Q: The target is a DUF2147 domain-containing protein from Sphingomonadaceae: MAMGRLWAALALLATAANVPVPQPEGRQPQGLWLGPHNNVAVRTGPCGDRLCGWIVWADREAQADARDGGTARLVGTELLEDYRAEGKGQWRGTVFVPDLGRRFSSQISQLSPGQLRVKGCILGGLICKSQLWTRIERLPGQS

The binder is a nanobody, starting from this sequence: EVQLVESGGGVVQPGGSLRLSCVASRITVSLTLMAWYRQTPGNQRDWLATIFTDGEIKYADSVKGRFTVSRDNAKNTVYLQMNSLRPEDTALYYCRDKFWDYWGQGTLVTVSS

Modelled complex:
């Protein structure tokens, strides 16, 4: 029998000290989202150190409403502007409402990986209305 | 519960004027986004104007310069002053709360010679 000896390098596995891996801090809700009436889809993503959102799809009725409000091209419009983190799972910024042609103060709360609460406010934040937006994987009409 | 009641419609000659009223109950017109629309038979409702909580008003191009919106907070009422009326202004006119999405029943305006 061959007594050939390879010097097995003693791999000292440096076990990292038992330091828990930090849980991710609240992350921006990036992705593709469908509004509550299934008529507008928004892609969210970073804009510098902020969160922004752009309309990537809209149905014909939503496009007509936007034209009435002075927005000639709804798809490509920045809907969610310059949101800053305001605590875990929450962002504050400005929403542009195309069918009104106006900007309003807004807050986004991530309720789950697949659900956002988008709050739009009038009267400088005194009166608010919320919508539930749902994460989607592809645009309407592709399934 | 919420009610928006339009009034002031009627028959008028071309070039004439009408003032429509929208009286609101159970909402406050100065604390929401009030708008005027019109509809002809077989067509969708056309937006005409919106008055915002700060008093700014936006108008559709088709009525700019002829129609004026105003608001009387004491009477909880929004007005549409329509001047230089044309036959194509003949329609059912609605007020709407755009923030809470309530509609009135409409008031008919007929412009005919």
């Amino acid at each position: 029998m061959a007594m050939g000896r390879l010097w097995a390098a003693l791999a000292l596995l440096a076990t990292a000290a038992n330091v828990p891996v930090p849980q991710p801090e609240g992350r921006q809700p990036q992705g593709l989202w469908l509004g509550p009436h299934n008529n507008v889809a928004v892609r969210t993503g970073p804009c510098g150190d902020r969160l922004c959102g752009w309309i990537v799809w809209a149905d014909r009725e939503a496009q007509a409403d936007a034209r009435d409000g002075g927005t000639a091209r709804l798809v490509g419009t920045e809907l969610l502007e310059d949101y800053r983190a305001e605590g875990k799972g929450q962002w504050r910024g400005t929403v542009f409402v195309p069918d009104l042609g106006r900007r309003f103060s807004s807050q986004i709360s991530q309720l789950s990986p697949g659900q956002l609460r988008v709050k739009g406010c009038i009267l400088g934040g005194l009166i608010c209305k919320s919508q539930l937006w749902t994460r989607i994987e592809r645009l309407p009409g592709q399934s | 519960e919420v009610q928006l009641v339009e009034s002031g419609g009627g028959v008028v000659q071309p070039g004439g004027s009408l003032r429509l009223s929208c009286v609101a109950s159970r909402i406050t017109v100065s604390l929401t986004l009030m708008a005027w629309y019109r509809q002809t038979p077989g067509n969708q409702r056309d937006w005409l104007a919106t008055i915002f909580t700060d008093g700014e008003i936006k108008y559709a191009d088709s009525v700019k310069g002829r129609f004026t919106v105003s608001r009387d907070n004491a009477k909880n009422t929004v007005y549409l002053q329509m001047n230089s009326l044309r036959p194509e202004d003949t329609a059912l006119y609605y007020c709407r709360d755009k923030f809470w999405d309530y509609w009135g029943q409409g008031t008919l305006v007929t412009v005919s010679s």

How does it sit on the target?

A: All structures and binding effects here come from computer models, not measurements, and numbering is sequential along each chain. The binder's L33 and F52 rest on target L100, while its L31, T53, F99 and W100 cover a largely hydrophobic patch around target I122, L123 and I127. Binder D54 and E56 form salt bridges with target R102, and framework W47 lies against target D68. Each trial is compared with the parent sequence, the best design up to that point.

Q: What does the binder swap D54→E do in the first trial?

A: Predicted affinity is essentially unchanged. Either acidic side chain pairs with target R102, so the extra length seems to matter little. The starting design remains the parent sequence.

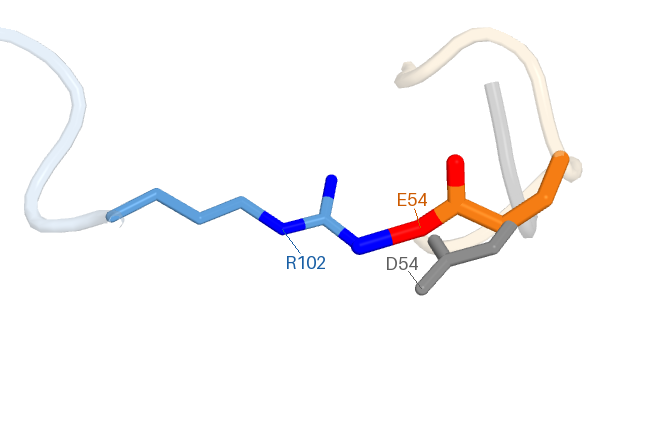
D54→E beside target R102, with the old side chain gray, the new one orange and target residues blue. In every panel, a dashed line is a polar contact in that particular model; the text follows the consensus of the predictions, so the two can differ.

Q: What about T32→P, in CDR1?

A: It is expected to make little difference, and is not kept. Proline sits against target I122, which threonine only grazed. The pose shifts, and binder K98 gains a salt bridge with target D99, but binder L31 leaves target L123 and binder K58 loses its hydrogen bond to the backbone of target G101. The gains and losses may cancel.

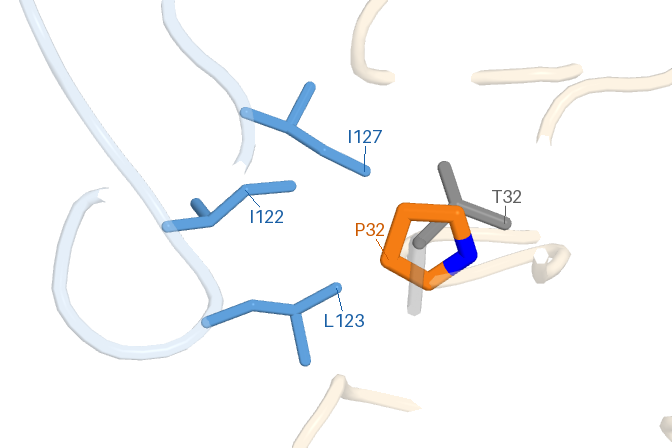
T32→P with target I122, L123 and I127.

Q: And K58→N together with F99→G?

A: The pair is predicted to impair binding severely and is dropped. No reliable pose emerges. In the parent sequence, binder F99 lies against target I122, I127, C128 and K129, and glycine has no side chain to fill that space. That is a plausible cause, though the hydrogen bond from binder K58 is also at stake.

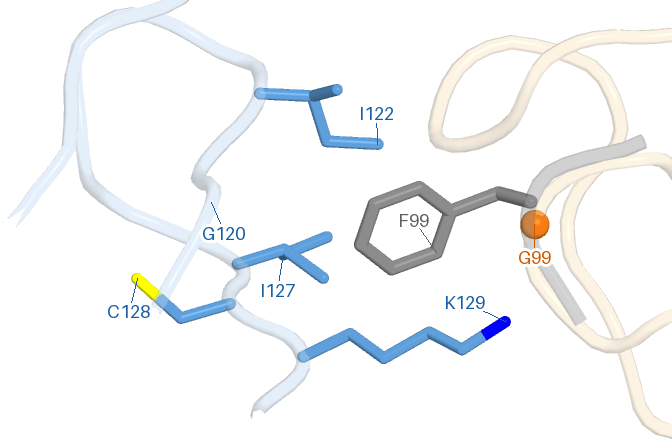
F99→G on the parent sequence's pose, with target G120, I122, I127, C128 and K129.

Q: How does F52→V fare alongside W100→I?

A: Predicted affinity falls sharply, so neither is kept. The model cannot place this variant with confidence. Binder F52 covers target L100 and R102, and binder W100 covers target I127. Smaller, branched side chains may not span those surfaces, but the two effects cannot be separated.

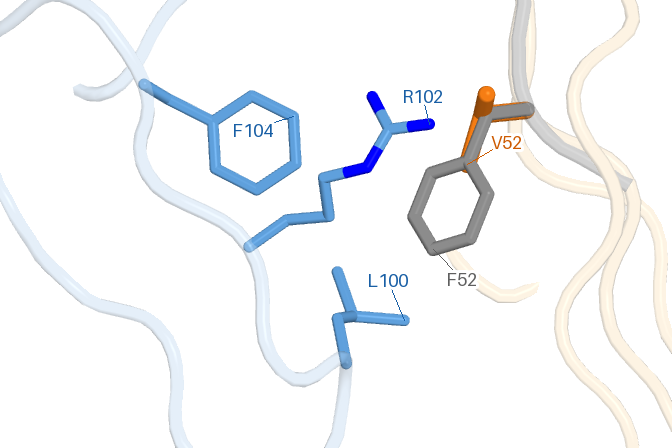
F52→V on the parent sequence's pose, with target L100, R102 and F104.

Q: What comes of combining L31→S, L33→F and D54→E?

A: Predicted affinity increases, and all three enter the parent sequence. Binder F33 keeps leucine's contact with target L100 and also reaches target F104 and I122. S31 only brushes the target, E54 keeps the salt bridge to target R102, and binder K58 loses its bond to target G101. Fuller hydrophobic packing by F33 is an appealing explanation, though this trial does not isolate it.

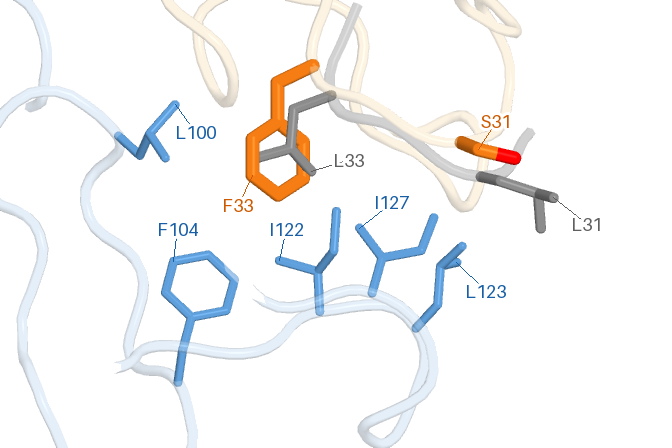
L33→F and L31→S with target L100, F104, I122, L123 and I127.

Q: What about E54→R, F99→N and D101→T together?

A: They are predicted to destabilize the complex greatly and are discarded. With no dependable pose, the reasons are guesses. Arginine puts a positive charge where the binder paired with target R102, and asparagine replaces a well-packed ring with a small polar group. Binder D101 has only a glancing contact with target H37 to lose.

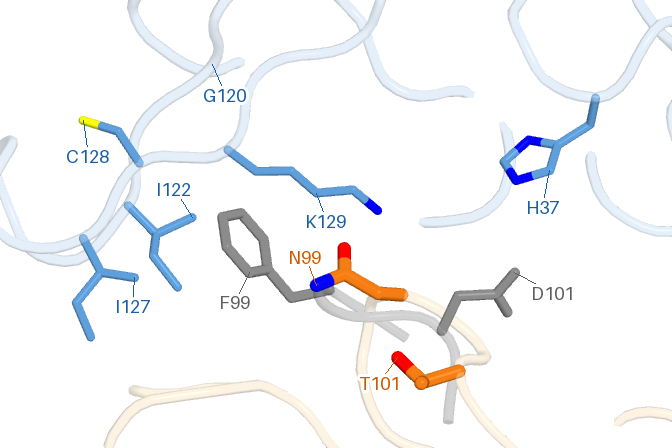
F99→N and D101→T on the parent sequence's pose, with target H37, G120, I122, I127, C128 and K129.

Q: What does F33→T do alone?

A: It is expected to hurt badly, so F33 stays. The variant has no convincing pose. Threonine is short and partly polar, probably a poor substitute for a ring that reaches target L100, F104 and I122.

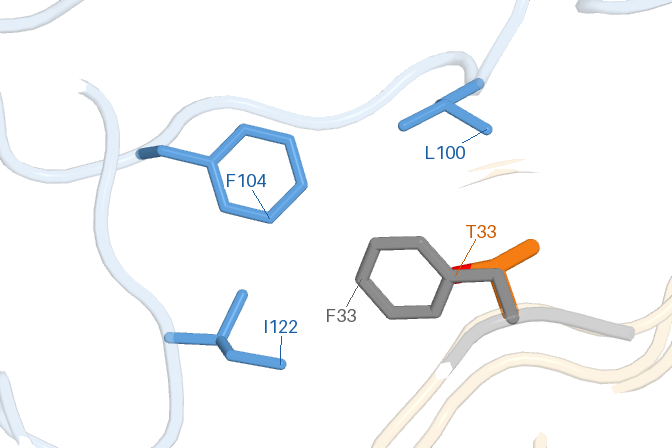
F33→T with target L100, F104 and I122.

Q: And S31→K?

A: This swap is predicted to improve binding and joins the parent sequence. Where serine only skims the surface, lysine lies against target L123 and I127. Its long hydrocarbon stem can pack on nonpolar residues while the charged tip presumably stays in water.

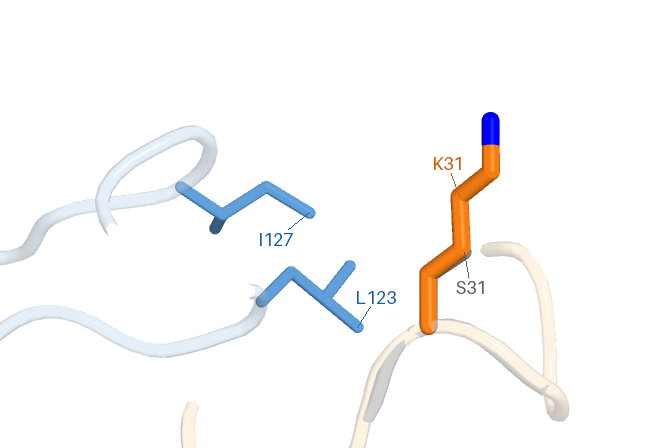
S31→K with target L123 and I127, the old binder overlaid on the new pose.

Q: How do F99→W and D101→Y fare in CDR3?

A: Predicted affinity is higher, and both are carried forward. In a shifted pose, binder W99 keeps its packing on target I122 and K129 and its backbone hydrogen bond to K129, but trades target I127 and C128 for F104 and G120. Binder Y101 hydrogen-bonds to target D99, where aspartate made only faint contacts elsewhere. Binder K58 loses a bond that it makes to the backbone of target L100 in the previous model. The larger ring, the new hydrogen bond or both could account for the gain.

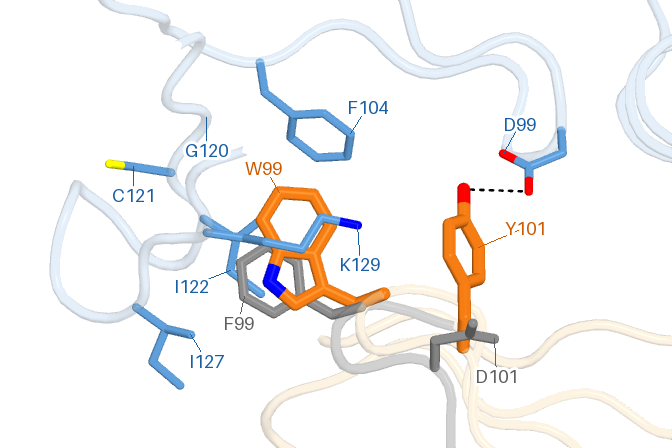
F99→W and D101→Y with target D99, F104, G120, C121, I122, I127 and K129.

Q: What happens with T53→S and R96→V?

A: Predicted affinity decreases, and the parent sequence stands. Lacking threonine's methyl group, serine hardly reaches target L123. Valine gives up the salt bridge that binder R96 makes with target D65 and finds no lasting contact. Either loss could contribute.

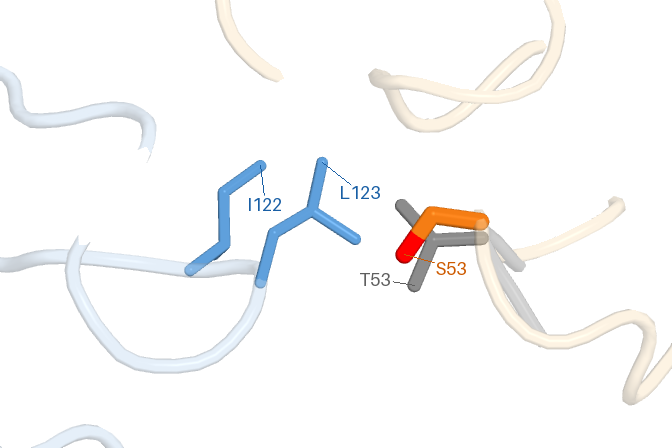
T53→S with target I122 and L123.

Q: What about F52→V paired with K58→L?

A: Predicted affinity is much lower, so both are set aside. Valine still touches target R102 but loses target L100, which binder W99 now contacts. Leucine removes a positive charge near target R102 but has no steady partner. Relieving that repulsion should be favorable, which suggests the missing ring is the cost, although neither swap is isolated.

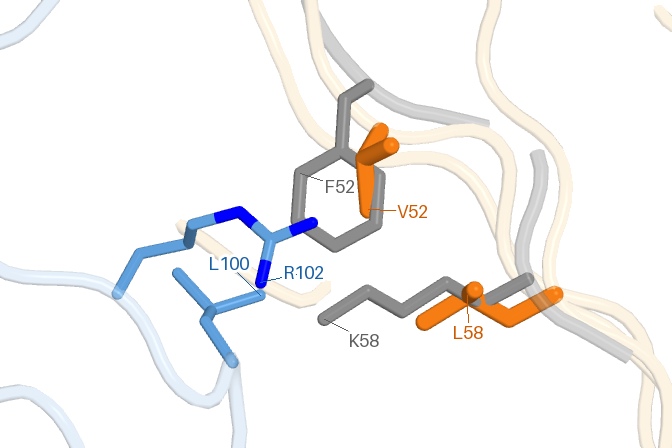
F52→V and K58→L with target L100 and R102.

Q: What does F33→T do in the present parent sequence?

A: It is again predicted to impair binding heavily, and is not adopted. This time there is a pose to read: threonine keeps target L100 but loses F104 and I122. Binder W99 picks up target L100, apparently without making up for the ring.

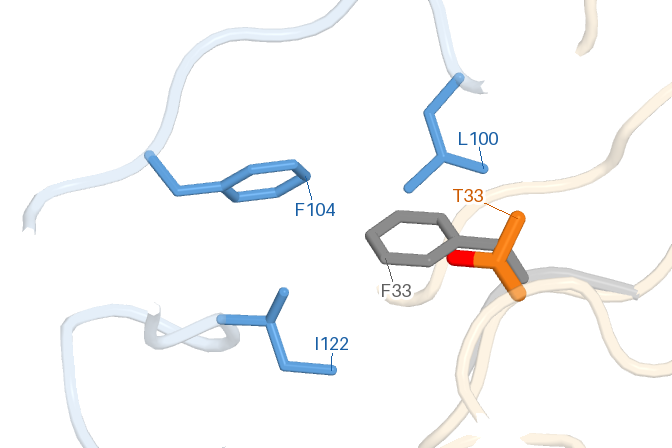
F33→T with target L100, F104 and I122.

Q: And K31→M with F52→P?

A: The pair is expected to hurt and is left behind. Methionine holds target L123 but not I127. Proline loses target L100 and scarcely meets R102. Binder F33 gains contact with target R102 and binder K58 is no longer near it, but the salt bridges from binder E54 and E56 both vanish. Proline may be disturbing CDR2, though methionine could share the blame.

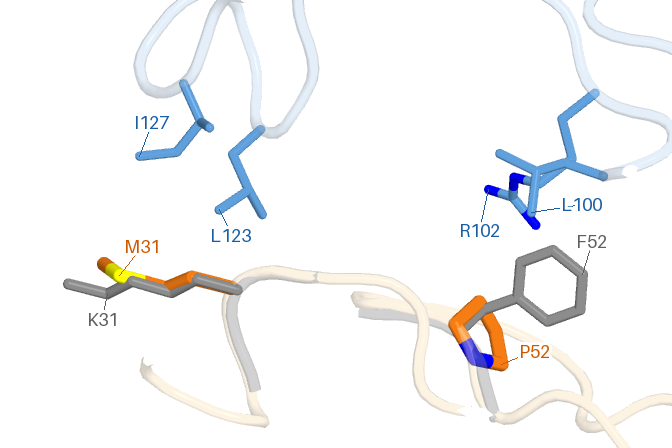
K31→M and F52→P with target L100, R102, L123 and I127.

Q: How does W99→I fare?

A: Predicted affinity drops steeply, leaving W99 in place. No trustworthy pose is found. Tryptophan spreads across target F104, G120, I122 and K129, so being hydrophobic is apparently not enough: the site seems to suit a broad, flat ring.

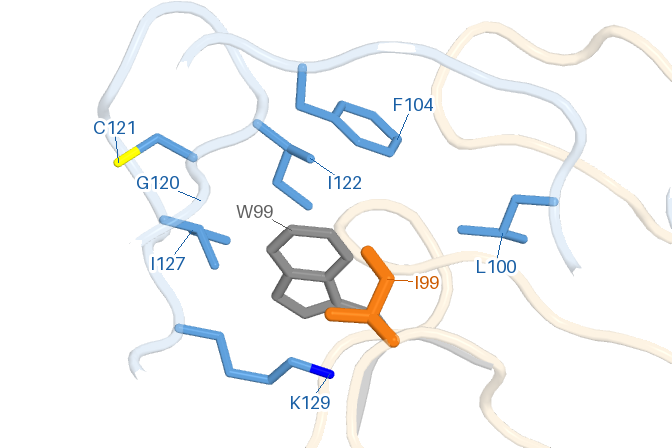
W99→I on the parent sequence's pose, with target L100, F104, G120, C121, I122, I127 and K129.

Q: What about K98→G?

A: It is predicted to destabilize the complex severely, so K98 is retained. The model settles on no clear pose. Binder K98 hydrogen-bonds to the backbone of target D99 and lies along target D99 and L100. Glycine removes that side chain and may also make CDR3 floppier.

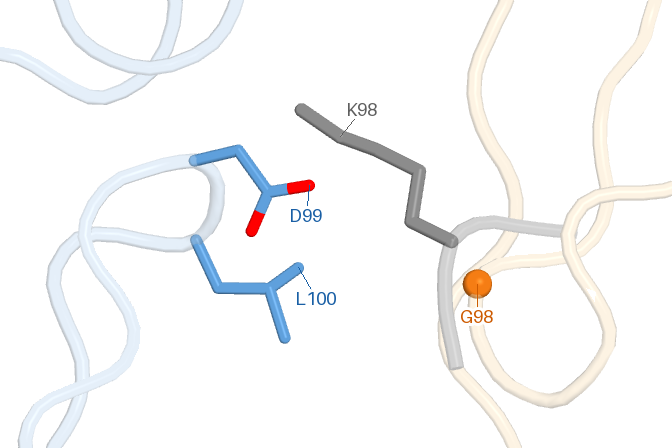
K98→G on the parent sequence's pose, with target D99 and L100.

Q: What follows from F52→W with R96→N?

A: Predicted affinity is far lower, and neither swap is kept. Tryptophan preserves the packing on target L100 and R102 and adds a hydrogen bond to the L100 backbone, while binder K58 is no longer near R102. However, asparagine loses the salt bridge to target D65, and binder K98 loses its bond to target D99. The cause could be the missing arginine, the bulkier ring or both.

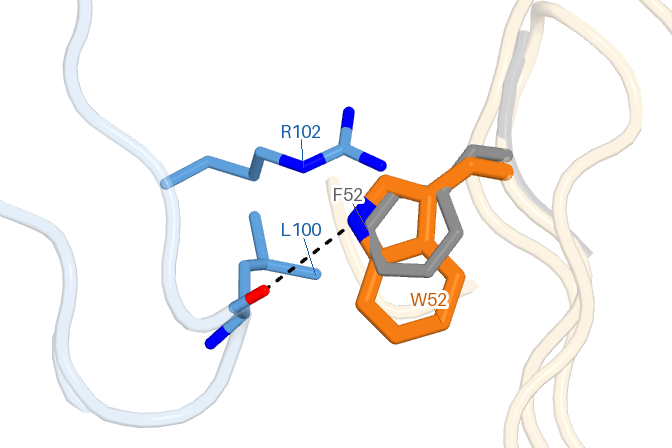
F52→W with target L100 and R102.

Q: And F52→Y?

A: The swap is expected to help, and it enters the parent sequence. Tyrosine keeps phenylalanine's packing on target L100 and R102 and adds a hydrogen bond to the L100 backbone. Tryptophan makes that bond too, so the bond does not guarantee a gain. Tyrosine's merit may be supplying it with little change in ring shape.

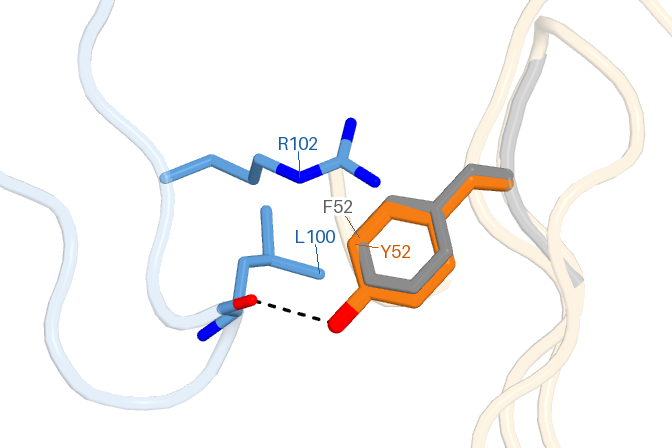
F52→Y with target L100 and R102.

Q: Which design is best overall?

A: The one carrying L31→K, L33→F, F52→Y, D54→E, F99→W and D101→Y. Its interface is modelled with confidence, and its predicted affinity is far higher than at the start.

Its sequence is: EVQLVESGGGVVQPGGSLRLSCVASRITVSKTFMAWYRQTPGNQRDWLATIYTEGEIKYADSVKGRFTVSRDNAKNTVYLQMNSLRPEDTALYYCRDKWWYYWGQGTLVTVSS

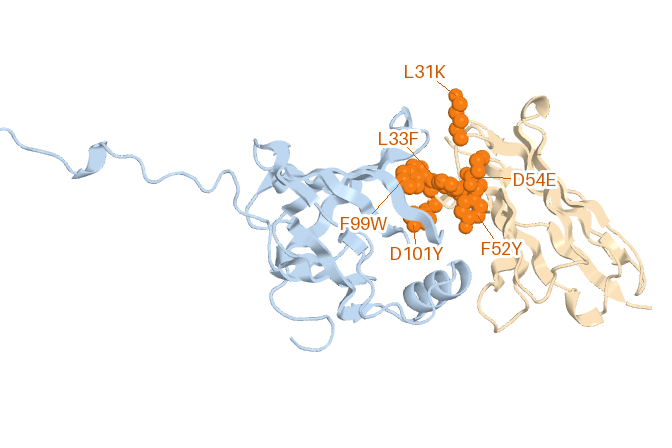
The final complex, with the target pale blue, the binder pale orange and side chains that differ from the start as orange spheres.

Q: What does this target want from a binder?

A: The predictions favor aromatic rings over the surface formed by target L100, F104 and I122: phenylalanine at binder position 33, tyrosine at 52 and tryptophan at 99. Beside these, binder K31, T53 and W100 cover target L123 and I127, with lysine's long stem preferred to serine at 31.

On the polar side, the models favor acidic residues at binder 54 and 56 facing target R102, with aspartate and glutamate about equal at 54. Binder K98 and Y101 hydrogen-bond to target D99. Binder R96 looks worth keeping, though it is only ever swapped alongside another residue and its salt bridge is not among the final model's main contacts.

The clearest swaps to avoid are threonine at binder 33, glycine at 98 and isoleucine at 99. With less certainty, since the evidence comes from combined swaps, the predictions also disfavor valine or proline at 52, small residues at 99 and a positive charge at 54.